The target is a DUF306 domain-containing protein from Corynebacterium, possibly a single domain of it: MRRALPAASLLVLTACAPAPSWQVVSVRADEDLPATKMSPARVRIDDHSFAGTTGCADISGVYDGDTDVTLSQVQVGDPGDCAGWARHTHDQLTELIVDGAALHLTRPADYELVLVDADGRTVRLMR

The starting binder is an antibody Fv, with heavy and light chains each numbered sequentially: VH: EVKLQESGPSLVKPSQTLSLTCSVTGDSISRGRWSWIRQFPGNRLEYMGFVNSGGSTRYNPSLKSRISITRDTSKNQYYLDLNSVTTEDTAVYYCANYQDQYWGQGTTVTVSS VL: DIELTQSPATLSVTPGNSVSISCRASQSLNKDDAIILNFWYQQKSHESPRLLIKYVKVLVSGIPSRFSGSGSGTDFTLSINSVETEDLAVYFCQQTYSRPKTFGGGTKLEIK

Folding the sequences together gives this model.
């Protein structure tokens, strides 16, 4: 009586799920201007890179660090004729999201990220 | 490595304009915020103002009618002009980058007859 | 302007002892509940200020772990555990909550 041992099934857990998409829900990069409201700006953040839209143009880059992050390789597309609140959001985002920017990341909730610089300028993201 | 270096006169007469230059290497002044800070005798530090990446400026209200910060991105330099100085403007003047991480060495300016 | 009041103005300490420096703000420095905009600087003689601590308690890379920060709202503390002779300096608190950014009057640490 021979019993073959069952082959151990290798359960391959794929991490191919899309990176979370974060909506930019407010930006305050200039205290003399109104904070932004809800906008079409969104980014995906995955393994020290980010890519998305300002609502007016593509934006992408990489970052180093976890809680204190430094941005690099920031690329911003041409906003063209973009105007209104989308342009307001784009202009404030691209003032803050630049090469060499140093940002402090906080996570008030699982669905919320807040980035702040040393001058107290903020970007709030939600998913 | 980002380096900042102040230059300009060390002695200015009352009522004249104090003019300083900050020379920046290792980063472009077309990005971020670039500031002037001064330190009076007795250690008190005062934030004077900054120029943004787009060229707009923000000034300490205590100085707003006397201060001008300008820049020349082709030379990677930015400048401080402080008009109508008095002996109370005697201080060490620093330039500093975004978030005050990199400071110049400082230059001492004495306002005296 | 947000006024920052540091105390004491001068500290004298024997190496190996610990000290605390107090900073009181004229209004809360808490922004969005999770972010507190207090910073600490060290200035040694004939040098420019150097950033030590960000956001109350985050040590800048390369700063010795004997330095620490604490506080919230209007009250902040810089602590130096087991002071060393190289810590001879003036220490400044800073706020960036509202413009203009302001500094405390400084605390001179002397080594005995």

The target site combines acidic loop residues (Asp30, Glu31, Asp32, Asp119), a stretch from Glu95 to His104, strands running between Val114 and Arg124, and Asp68. All structures and binding effects here are inferred by computation, not observed. Each mutant is compared with the reference, the top-ranked design so far.

## Mutant 1

Q: Heavy Arg33, in CDR-H1, forms a salt bridge with target Asp119, hydrogen-bonds to the Ala29 backbone and lies against the like-charged Arg121. What does R33L do?

A: Predicted binding is far weaker, and the mutant cannot be placed reliably on the target. Leucine has neither charge nor side-chain hydrogen bonds, which probably outweighs any relief from repulsion.

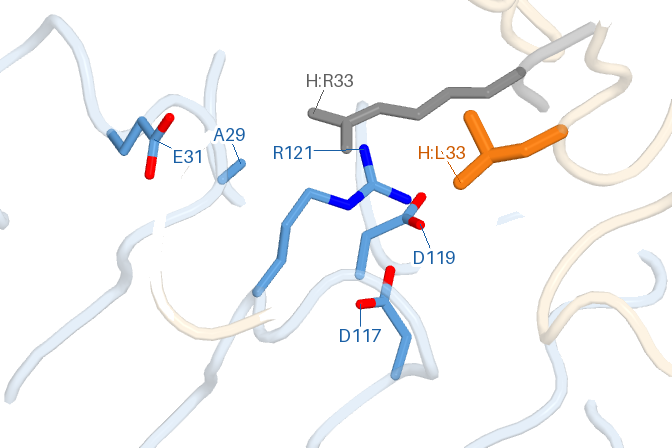
Heavy R33L, with the old side chain gray, the new one orange, and target residues including Ala29, Asp119 and Arg121 blue. These views use one predicted model apiece and draw its polar contacts as dashes; the text counts only contacts that most of the models share.

## Mutant 2

Q: Light Lys54, a framework residue, pairs with target Asp68. How does K54V fare?

A: It ranks far lower, with no dependable binding geometry. Short, neutral valine cannot make the salt bridge, which may help anchor the light chain.

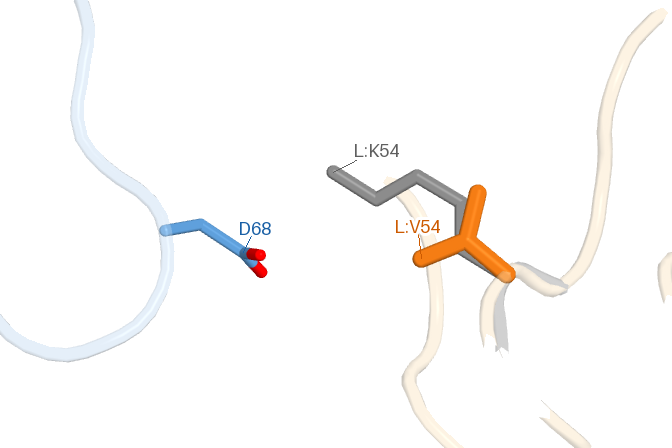
Light K54V, overlaid on the reference, beside target Asp68.

## Mutant 3

Q: Heavy Gly32, in CDR-H1, has no consistent contact with the target. What follows from G32L?

A: Predicted binding is improved, and this mutant becomes the reference. Leucine settles against target Val98, Gly100 and Ala101, probably burying nonpolar surface that glycine leaves uncovered.

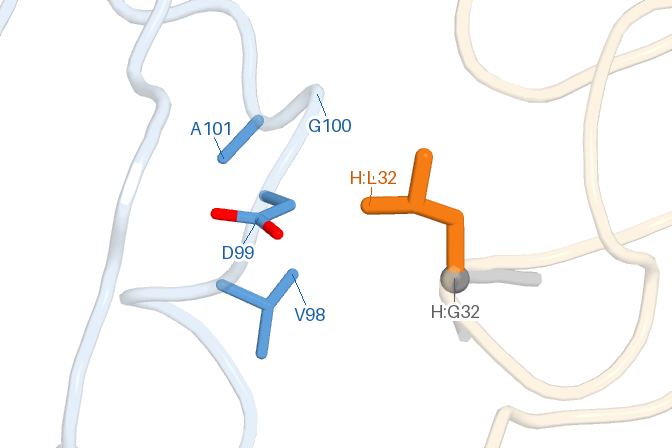
Heavy G32L with target Val98, Asp99, Gly100 and Ala101.

## Mutant 4

Q: Light Lys31, in CDR-L1, only grazes target Gly120 and Thr122 in this reference. What is the effect of K31H?

A: The substitution is predicted to be harmful. Histidine rests against Thr122 and hydrogen-bonds to it, so the contacts do not explain the decline. Lysine's charge or flexibility may matter more.

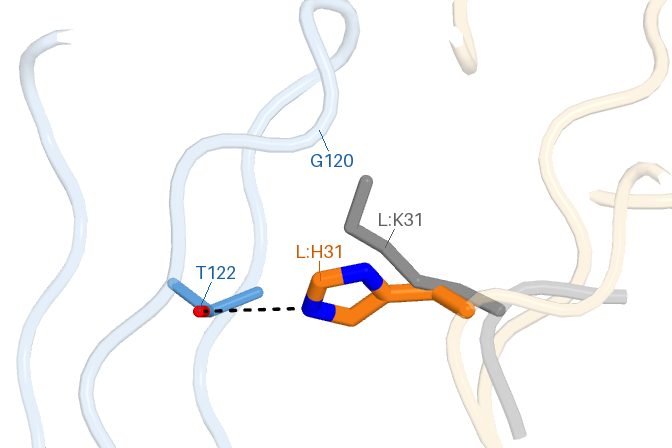
Light K31H with target Gly120 and Thr122.

## Mutant 5

Q: Light Ile35, in CDR-L1, lies against target Val114 and Val116. Where does I35V rank?

A: It ranks about level, and the reference is kept. Valine retains Val116 while light Ala34 takes up Val114, apparently compensating for the shorter side chain. Light Asp32 also loses its salt bridge to target Arg124.

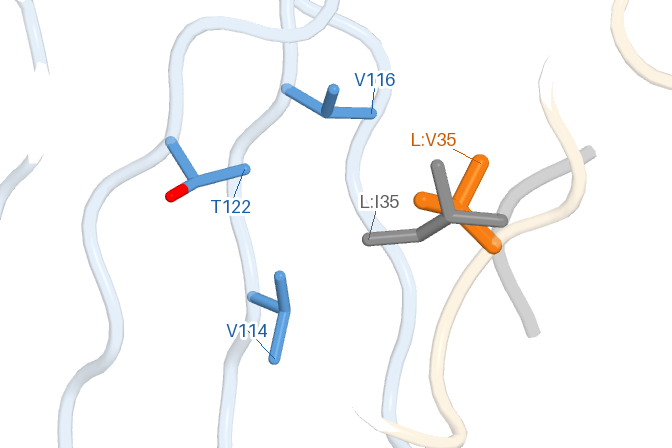
Light I35V with target Val114, Val116 and Thr122.

## Mutant 6

Q: Light Asp32, in CDR-L1, makes a salt bridge with target Arg124. What happens with D32N?

A: Predicted binding is essentially unchanged, so the substitution is not carried forward. Neutral asparagine gives up the bridge and just brushes Val114, suggesting that this charge pair contributes little.

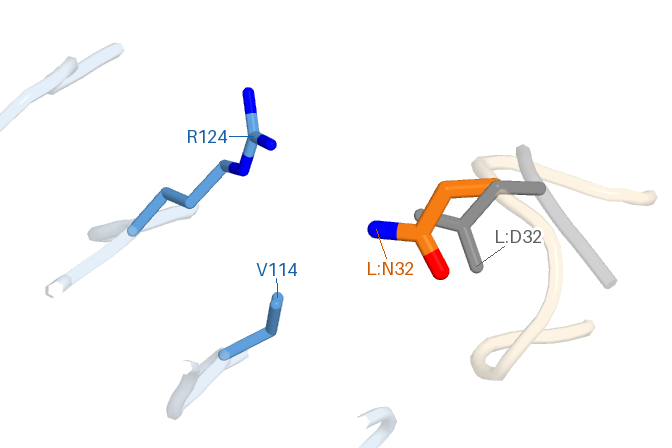
Light D32N with target Val114 and Arg124.

## Mutant 7

Q: In the current reference, heavy Arg33 bridges to target Glu31 and Asp119 while lying against Arg121. How does R33Y compare?

A: The mutant ranks far lower, and its position on the target is uncertain. Tyrosine offers bulk and a hydroxyl, but these apparently cannot replace a positive charge between carboxylates.

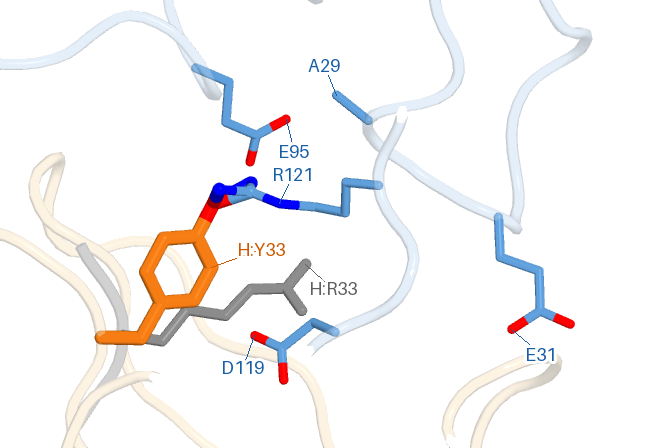
Heavy R33Y amid target residues including Glu31, Asp119 and Arg121.

## Mutant 8

Q: Heavy Tyr98, in CDR-H3, leans on target Asp117 and hydrogen-bonds to it. What does Y98L do?

A: Predicted binding is reduced. Leucine only skims target Ala118, and heavy Gln99 loses its own packing there. A purely nonpolar side chain may be ill suited to these charged surroundings.

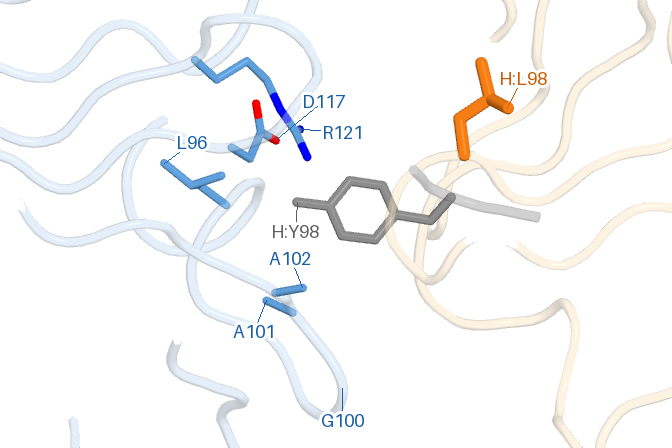
Heavy Y98L near target Ala102, Asp117 and Arg121.

## Mutant 9

Q: Light Thr96, in CDR-L3, sits against target Ala118 and hydrogen-bonds to its backbone. How does T96L fare?

A: It is predicted to be very harmful, leaving no trustworthy model of the complex. Leucine lacks the hydroxyl and is larger, so it may both lose the bond and crowd the target loop.

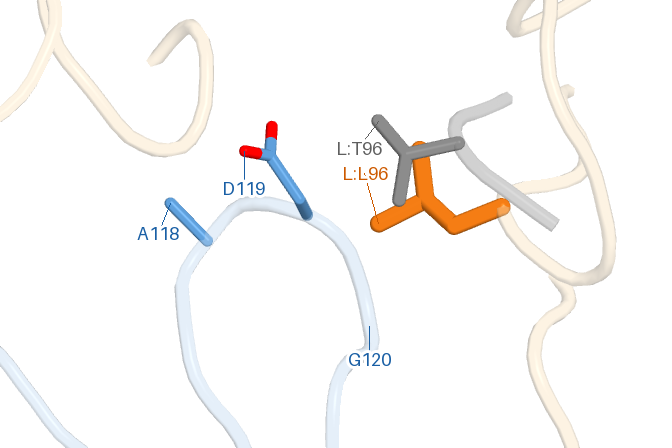
Light T96L with target Ala118, Asp119 and Gly120.

## Mutant 10

Q: Heavy Arg33 pairs with target Glu31 and Asp119. What is the result of R33N?

A: Predicted binding is much weaker, and no reliable arrangement emerges. Asparagine is polar but short and neutral, so polarity alone seems insufficient here.

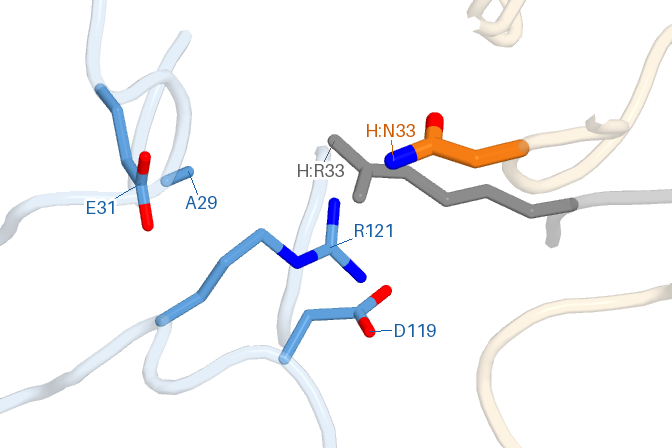
Heavy R33N with target Ala29, Glu31, Asp119 and Arg121.

## Mutant 11

Q: Heavy Arg33 now has Leu32 as its neighbor and contacts target Glu31, Asp119 and Arg121. What does R33L do in this setting?

A: Again it ranks far lower, without a convincing placement. The packing added by Leu32 apparently cannot make up for the missing salt bridges.

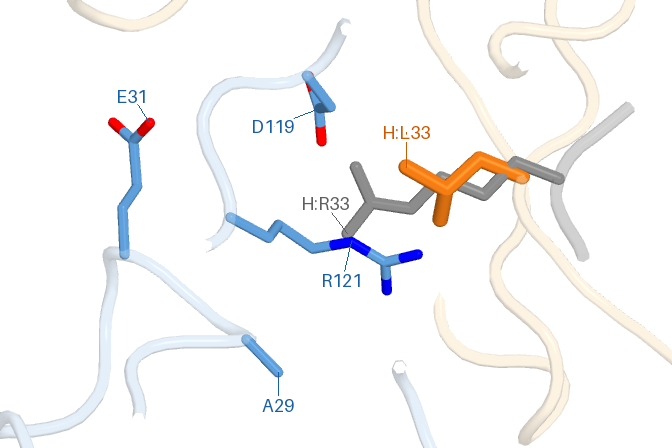
Heavy R33L with target Ala29, Glu31, Asp119 and Arg121.

## Mutant 12

Q: Light Lys54 still forms its salt bridge with target Asp68. Where does K54Y rank?

A: It ranks far lower, and how it would sit on the target is unresolved. Large, polar tyrosine shares the fate of small, nonpolar valine, which points to lost charge as the likely cause.

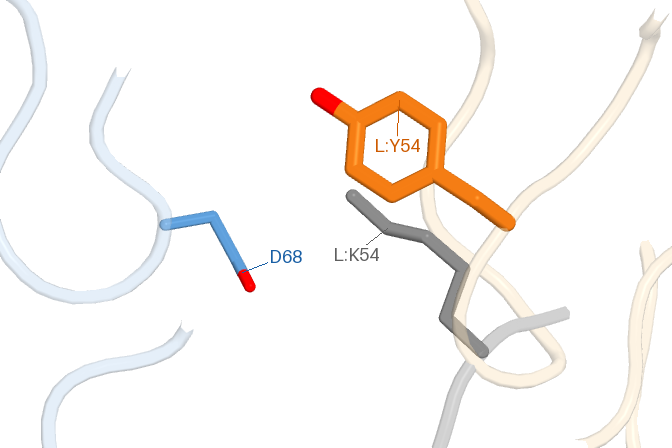
Light K54Y beside target Asp68.

## Mutant 13

Q: Heavy Tyr98 contacts target Asp117 through packing and a hydrogen bond. What follows from Y98N?

A: Predicted binding is stronger, and the new reference carries Asn98 along with Leu32. Asparagine gives up Asp117 and makes only glancing contact with Asp119, so the contacts do not account for the gain. A compact polar residue may fit this charged area better than tyrosine or leucine.

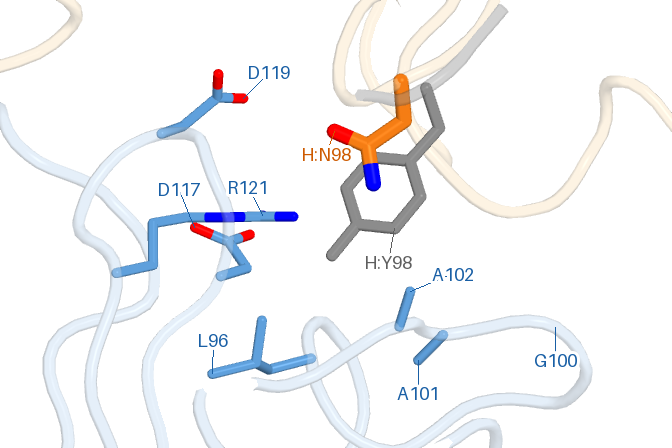
Heavy Y98N near target Asp117, Asp119 and Arg121.

## Mutant 14

Q: Heavy Leu32 rests on target Gly100 and Ala101. What is the effect of L32E?

A: The substitution is predicted to be harmful. Glutamate touches Val98 and hydrogen-bonds to the Ala101 backbone, but heavy Arg31 loses its bond to the target Asp99 backbone. A negative charge probably suits this nonpolar patch, next to Asp99, less well than leucine does.

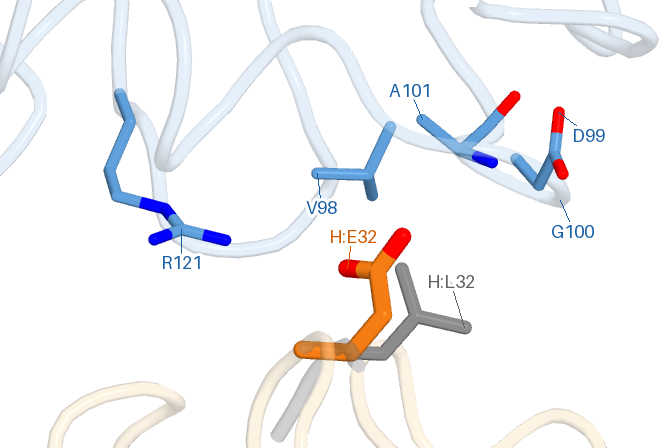
Heavy L32E with target Val98, Asp99, Gly100 and Ala101.

## Mutant 15

Q: Heavy Asn52, in CDR-H2, lightly touches target Glu95 and Arg121. How does N52K compare?

A: Predicted binding is weaker, although lysine forms a salt bridge with target Asp30. Light Arg99 trades target Asp32 for Glu31 and Asp119, light Lys31 gains packing against Thr122, and heavy Arg31 loses its bond to the Asp99 backbone. This rearrangement may cost more than the new bridge returns.

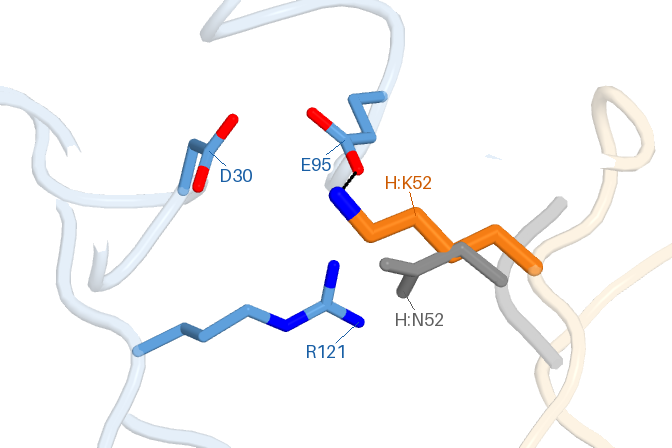
Heavy N52K with target Asp30, Glu95 and Arg121.

## Mutant 16

Q: In this reference, light Lys31 hydrogen-bonds to the backbone of target Gly120. What does K31R do?

A: It is predicted to be harmless but no real gain, so lysine stays. Arginine keeps the bond while approaching the like-charged target Arg28. Unlike histidine, it preserves a long, positive side chain, which may explain the tolerance.

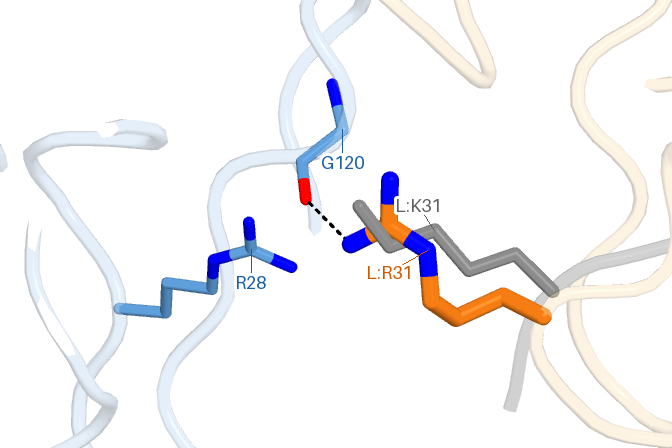
Light K31R with target Arg28 and Gly120.

## The resulting design

The best design carries heavy G32L and Y98N: VH: EVKLQESGPSLVKPSQTLSLTCSVTGDSISRLRWSWIRQFPGNRLEYMGFVNSGGSTRYNPSLKSRISITRDTSKNQYYLDLNSVTTEDTAVYYCANNQDQYWGQGTTVTVSS VL: DIELTQSPATLSVTPGNSVSISCRASQSLNKDDAIILNFWYQQKSHESPRLLIKYVKVLVSGIPSRFSGSGSGTDFTLSINSVETEDLAVYFCQQTYSRPKTFGGGTKLEIK

It ranks far higher than the start, and its predicted interface is moderately confident.

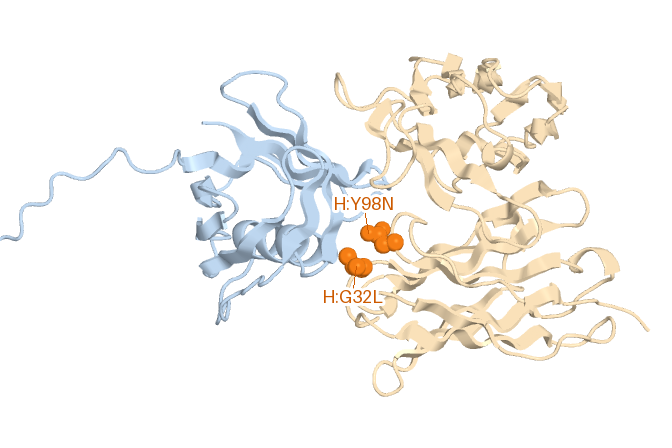
The whole final complex, with the target pale blue, the binder pale orange and the side chains that differ from the start as orange spheres.

## What the target wants

The predictions favor positive charges facing the target's acidic residues, above all heavy Arg33 at Glu31 and Asp119, and light Lys54 at Asp68. Every neutral replacement tried at those positions sharply reduces predicted binding. They also favor the small hydroxyl-bearing light Thr96 against the Ala118 backbone, a nonpolar leucine at heavy 32 over Gly100 and Ala101, a compact polar asparagine at heavy 98, and lysine or arginine at light 31. Light 35 accepts isoleucine or valine, and light 32 can do without its charge.

Other modelled contacts go untested by substitution. Light Tyr55 lies along target His104 and Val116 to Ala118, heavy Arg31 and Gln99 bond to the target backbone, and heavy Arg58, light Arg99 and light Lys101 pair with the acidic loops.

The predictions argue against leucine at light 96 or heavy 98, glutamate at heavy 32, histidine at light 31 and lysine at heavy 52. The last three each form a new hydrogen bond or salt bridge yet rank lower, so an added contact is not enough reason to keep a substitution.